A tryptophan on one of the target's strands was the landmark of this site, with binder side chains from a helix and the loops gathered around it. The target was an IrrE N-terminal-like domain-containing protein from Cohnella, and the binder an 86-residue minibinder. Nothing was measured in a lab: every structure and outcome here was a computed prediction.

Target sequence: MLQYYQPTPFEQWIEALWLRAGILTPDQLTIEEVSDRLDVWVHYMSESSKALEWMGIRSVLIDLRLTAERQWEDYLHELCHILRHAGNQTVMPRSFLEHQEAEAKRFVLYASMPFSMIKDMKLPAVRGEAVQQLASRFGVTCELADVRLDQFQRRAFEAVLWEEIGRLNRESSEEGALEKKQSSVPGDEPPI

Starting binder: MSKEEAVEAFSRALSEAIASLLLNIGKYSVATLKRITEGLIEAVEEFRAEYGSEDPSIAKHERKLRRLYRKLEEIEAPPKVNIWSS

The predicted pose of the binder on its target:
Amino acid sequence: MLQYYQPTPFEQWIEALWLRAGILTPDQLTIEEVSDRLDVWVHYMSESSKALEWMGIRSVLIDLRLTAERQWEDYLHELCHILRHAGNQTVMPRSFLEHQEAEAKRFVLYASMPFSMIKDMKLPAVRGEAVQQLASRFGVTCELADVRLDQFQRRAFEAVLWEEIGRLNRESSEEGALEKKQSSVPGDEPPI
Amino acid sequence: MSKEEAVEAFSRALSEAIASLLLNIGKYSVATLKRITEGLIEAVEEFRAEYGSEDPSIAKHERKLRRLYRKLEEIEAPPKVNIWSS
Repeated sequence: MLQYYQPTPFEQWIEALWLRAGILTPDQLTIEEVSDRLDVWVHYMSESSKALEWMGIRSVLIDLRLTAERQWEDYLHELCHILRHAGNQTVMPRSFLEHQEAEAKRFVLYASMPFSMIKDMKLPAVRGEAVQQLASRFGVTCELADVRLDQFQRRAFEAVLWEEIGRLNRESSEEGALEKKQSSVPGDEPPI
Repeated sequence: MSKEEAVEAFSRALSEAIASLLLNIGKYSVATLKRITEGLIEAVEEFRAEYGSEDPSIAKHERKLRRLYRKLEEIEAPPKVNIWSS
């Protein structure tokens, strides 16, 4: 199944980020390790998590009331803003804010469980056990791991399905062209 | 209070004070920011003198505070801050 998964350009950008930072294994996917490598100043407080950047000083303020898994997920959410976004969300138009938040949500999913660190894992066949093992290995909630596992399986299946449909269409077009004794290249795909 | 309890309590108080400073960094004059930052550095120095601790978390905060202070020495007016909330 996972052998057919195709990482998106955003996933590839995140994988390159981790690689450039020297983050190669799930054990290194922690607030402390990532922050040390990316020069992020981390603080804990009893308030909703936040990010801010001032004069090149990158800060993430983590809600200390959360579980370790939710703190890690919040950290990645805020890290996305530092790495990819600009401006002050408190004065930003709602549509632009929603765009940034949608990207941050995807970043959390991809950055917490990178395909390159999962593709060779031997996950249990029983889905509940696979979700638990993924969540445990990467220090995320089972809720997030379930979403990611579903995404891997769905997108891998879609990739296989689209490849098979394309193959069948090319075969039908080529067969029809040969039956009509035409020497032109079969055109089962539309022109530009 | 044990040394370990004092280190934990100070580390928590320091982290909260730094978070408050950063959340309000765009609201104060540079002179006020420098005074607050210097006060936090002095608090770390006083804690170390009293308890002799080199806790890694406190040490990281001290390095970042000194870096912040140096950046504040470079400016006369605070530039805008980028802020994001979850």

The binder's first and third helices lay against the target's strands, while its C-terminal strand paired with target Ala51 and Glu53. Each variant was compared with the current lead, initially this starting design. All substitutions were in the binder.

### R67K

Arg67, in the third helix, formed a salt bridge with target Asp39. Swapping it for lysine left computed binding about level. Lysine kept both the charge and the bridge, and the lead stayed as it was.

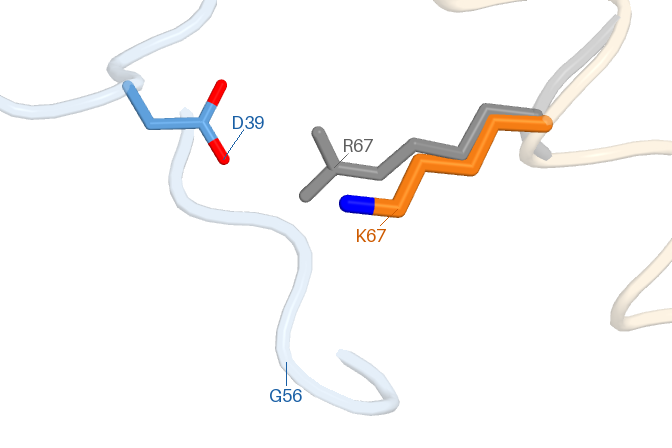
R67K beside target Asp39 and Gly56, with the old side chain gray, the new one orange and target residues blue. Each close-up shows one of several predicted models, with close polar atoms joined by dashes; the text counts only contacts that most of the models share.

### V81N

Val81, in the loop before the binder's strand, rested against target Leu52 and Trp54. With asparagine there, the modelled interface deteriorated. Asn81 found no stable partner, and the binder shifted, losing contacts from both helices. A polar amide probably suited this hydrophobic patch poorly.

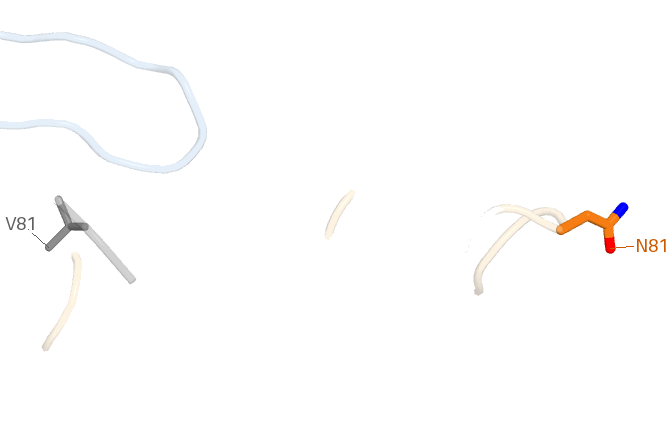
V81N, with the old binder overlaid on the new pose and no target residue near enough to draw.

### R67E

This substitution reversed the charge of Arg67, the partner of target Asp39. Computed binding went up, making this the current lead. Glu67 lay against target Trp41, and binder Ser15 and Lys64 gained hydrogen bonds to target His43, although some other contacts disappeared. The salt bridge was apparently dispensable, and giving it up may have let the helices settle differently.

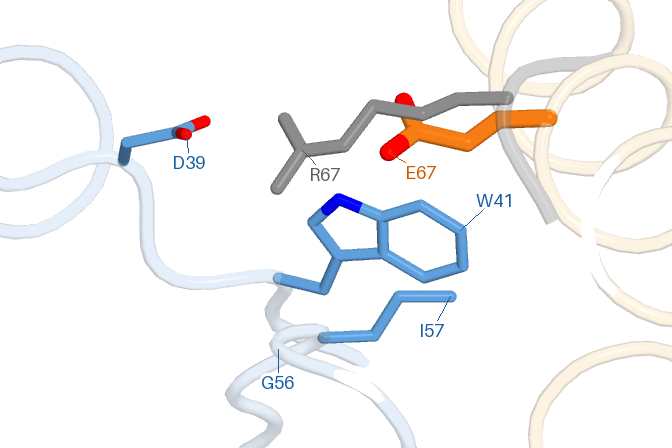
R67E with target Asp39, Trp41, Gly56 and Ile57.

### I18H

Histidine replaced Ile18, a first-helix residue touching target His43. Computed binding fell sharply. The binder could no longer be placed with confidence, so there were no reliable contacts to interpret. A polar ring may have fitted badly where an aliphatic side chain had been.

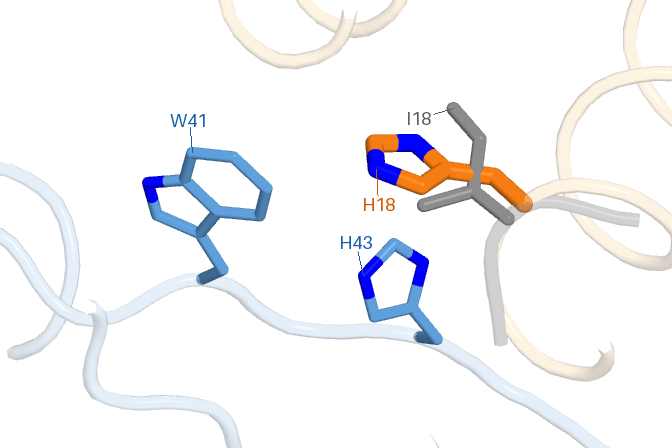
I18H near target Trp41 and His43.

### V81P

Val81, still against target Leu52 and Trp54, was changed to proline. The modelled interface improved, and V81P joined R67E in the current lead. Pro81 touched Trp54, which also gained a contact with binder Ile75 and a hydrogen bond from the backbone of binder Pro79, while the binder's strand lost some packing. Proline restricts the backbone, so it plausibly held the loop in a shape suited to the tryptophan.

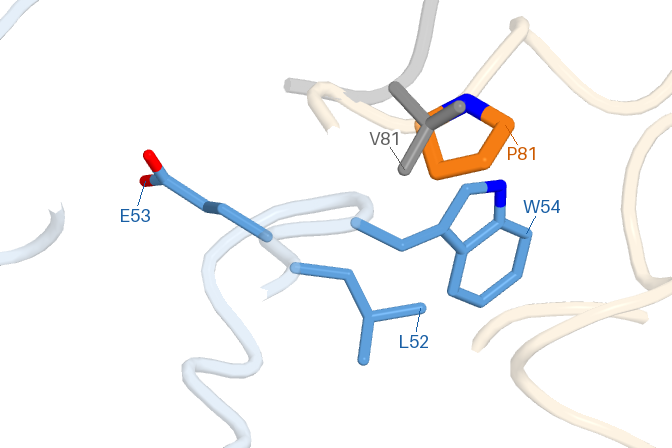
V81P alongside target Leu52, Glu53 and Trp54.

### L68K

Leu68, in the third helix, sat among target Trp41, Trp54 and Ile57. Lysine in its place made the modelled interface deteriorate badly. It reached Trp54 and Ile57 but not Trp41, and new polar contacts elsewhere came with lost hydrogen bonds to target His43. The likely cost was putting a charge into a hydrophobic cluster.

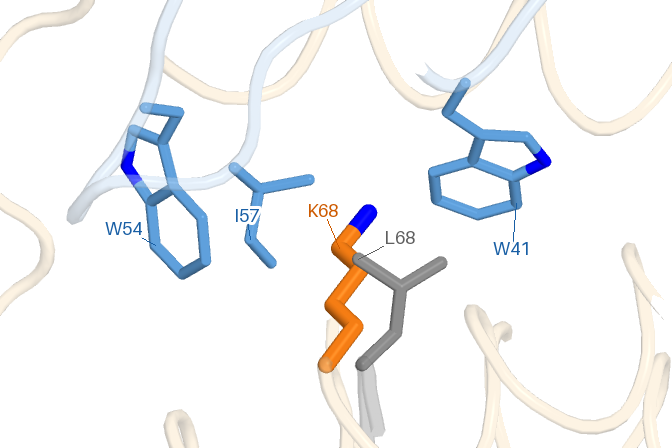
L68K among target Trp41, Trp54 and Ile57.

### K71I

Further along that helix, Lys71 touched target Trp54, Met55 and Ile57 and hydrogen-bonded to the Met55 backbone. Isoleucine made little difference to computed binding and was not kept. It retained the same packing partners without the hydrogen bond, suggesting that lysine's hydrocarbon portion did much of the work.

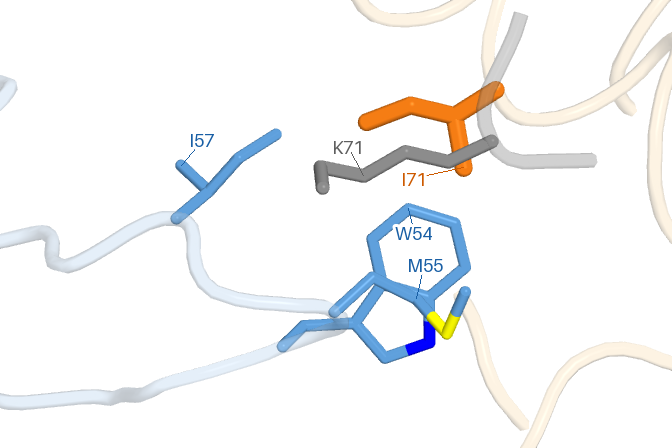
K71I with target Trp54, Met55 and Ile57.

### A19L

Ala19, in the first helix against target His43 and Met45, was enlarged to leucine. Computed binding went down steeply. Leu19 contacted target His43 and Leu61, while binder Leu23 lost target Met45 and Lys50. The extra bulk probably disturbed how closely the helix could sit.

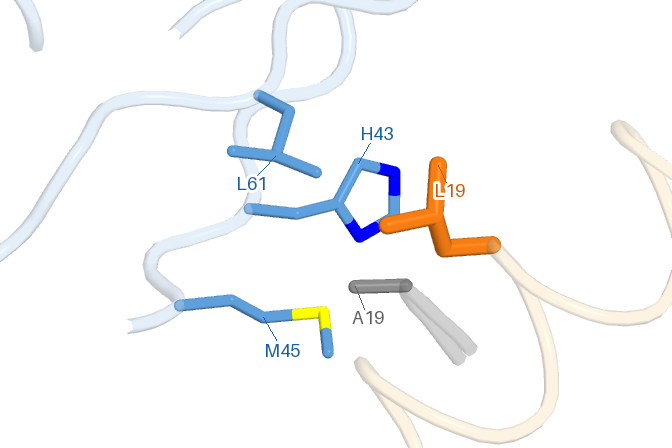
A19L facing target His43, Met45 and Leu61.

### A19S

The same alanine, next to target His43 and Met45, became serine. The modelled interface deteriorated, though less than with leucine. Ser19 touched target Met45 and Leu61 but not His43. Together, these variants suggested a need for something both small and nonpolar, since a hydroxyl is costly to bury.

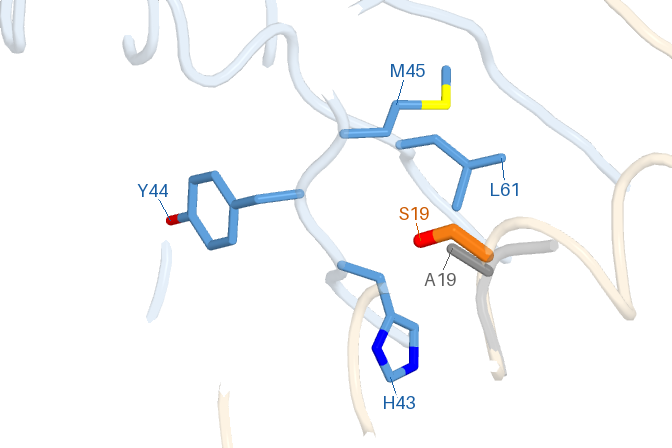
A19S with target His43, Tyr44, Met45 and Leu61.

### P79Y

Loop residue Pro79 lay against target Trp54 and Met55, its backbone hydrogen-bonded to Trp54. Tyrosine brought computed binding down. All those interactions remained, so the contacts did not explain the result. Greater loop flexibility was one possibility.

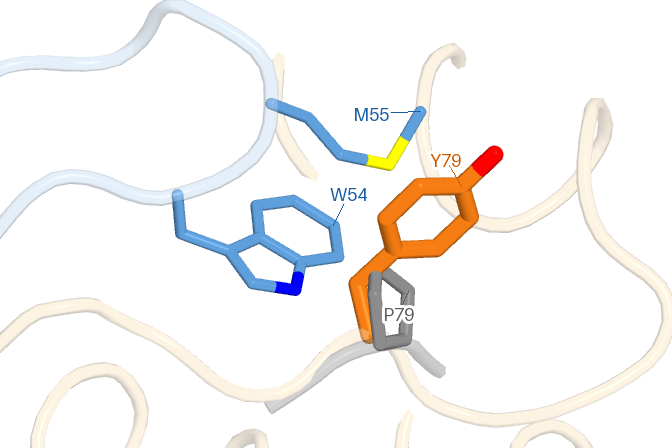
P79Y beside target Trp54 and Met55.

### P81F

Phenylalanine replaced Pro81, which leaned on target Trp54. The modelled interface deteriorated. Phe81 made no lasting contact, and binder Pro79 lost its hold on target Trp54 and Met55. The loop seemingly could not keep its arrangement with a large aromatic ring in place of proline.

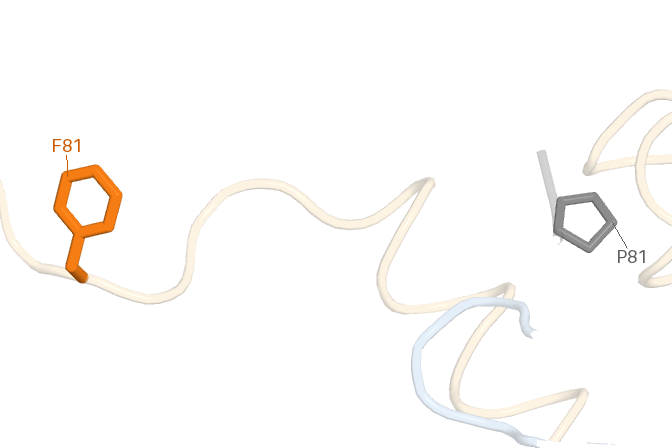
P81F, with the old binder superimposed on the new pose and no target residue within drawing range.

### L23V

Leu23, in the first helix, reached target Met45, Lys50 and Leu61. Shortening it to valine left computed binding essentially unchanged, and the lead kept leucine. Val23 only grazed Met45 and Leu61, so close packing here appeared not to be essential.

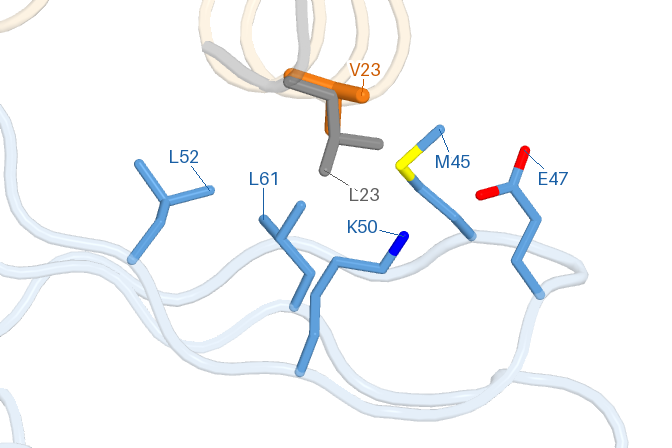
L23V with target Met45, Glu47, Lys50, Leu52 and Leu61.

### P81E

This variant put glutamate where Pro81 had met target Trp54. Computed binding dropped. Glu81 had no consistent partner, and binder Pro79 again came away from target Trp54 and Met55. A freer backbone and a charge beside a hydrophobic surface could both have contributed.

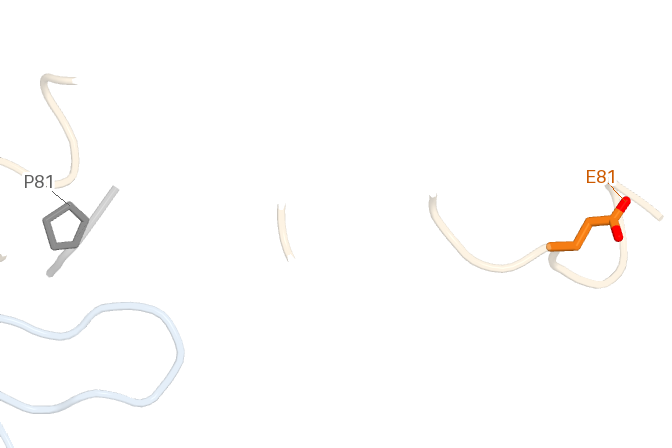
P81E, with the old binder laid over the new pose and no target residue close enough to show.

### P81I

Pro81, the loop's contact with target Trp54 just before the strand, was exchanged for isoleucine. The modelled interface deteriorated severely. Yet Ile81 touched target Leu52 and Trp54, and the binder's strand gained interactions, so the contacts did not account for the loss. Backbone geometry may have mattered more here than hydrophobicity.

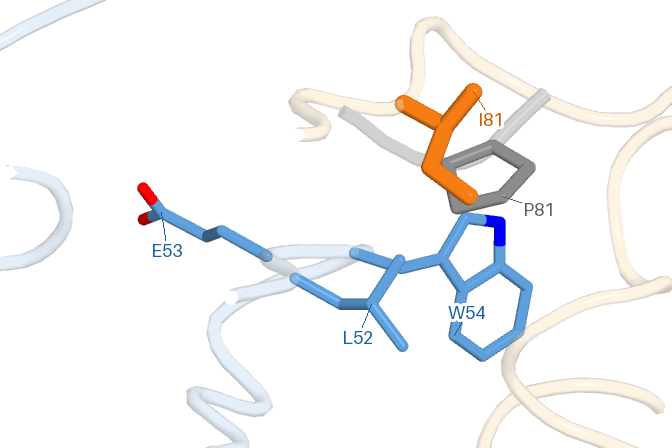
P81I next to target Leu52, Glu53 and Trp54.

### K64H

Lys64, in the third helix, lay against target Trp41 and His43 and hydrogen-bonded to the latter. With histidine, computed binding rose, and the substitution was carried forward. His64 kept those interactions. Binder Glu16 gained contact with target Leu64, as did binder His61 with target His43, while binder Ser15 traded its backbone hydrogen bond with His43 for a bond to the backbone of target Tyr44. A compact ring may have fitted the neighboring aromatics better than a flexible, charged chain.

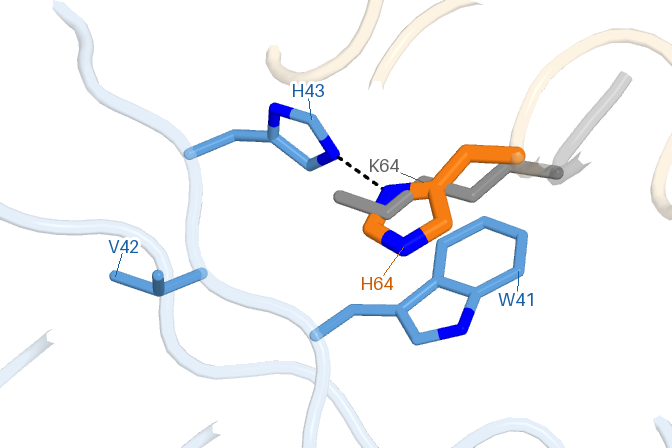
K64H with target Trp41, Val42 and His43.

### The resulting design

The best design was K64H+R67E+V81P. Its interface was confidently predicted, and its computed binding was far above that of the start.

Final binder: MSKEEAVEAFSRALSEAIASLLLNIGKYSVATLKRITEGLIEAVEEFRAEYGSEDPSIAKHERHLRELYRKLEEIEAPPKPNIWSS

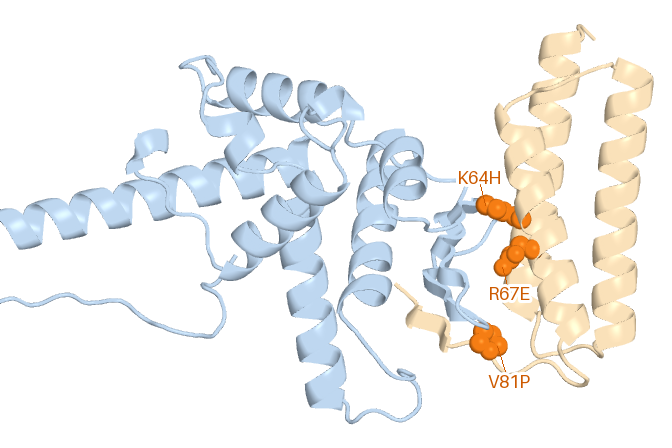
The whole final complex, target pale blue and binder pale orange, with the side chains of K64H+R67E+V81P as orange spheres.

The predictions favored a binder that covered target Trp41, His43 and Trp54 while pairing a strand with the target's own. Near His43, they preferred isoleucine at binder position 18, a small nonpolar alanine at 19 and histidine at 64. Around the tryptophans, they favored hydrophobic leucine at binder position 68, glutamate over a positive residue at 67, and prolines at 79 and 81, probably to shape the loop. Binder positions 23 and 71 tolerated the branched hydrophobic replacements tried.

The changes to avoid, by these predictions, were histidine at 18, bulk or polarity at 19, a positive charge at 68, and replacing either proline, even with a residue that kept the same contacts.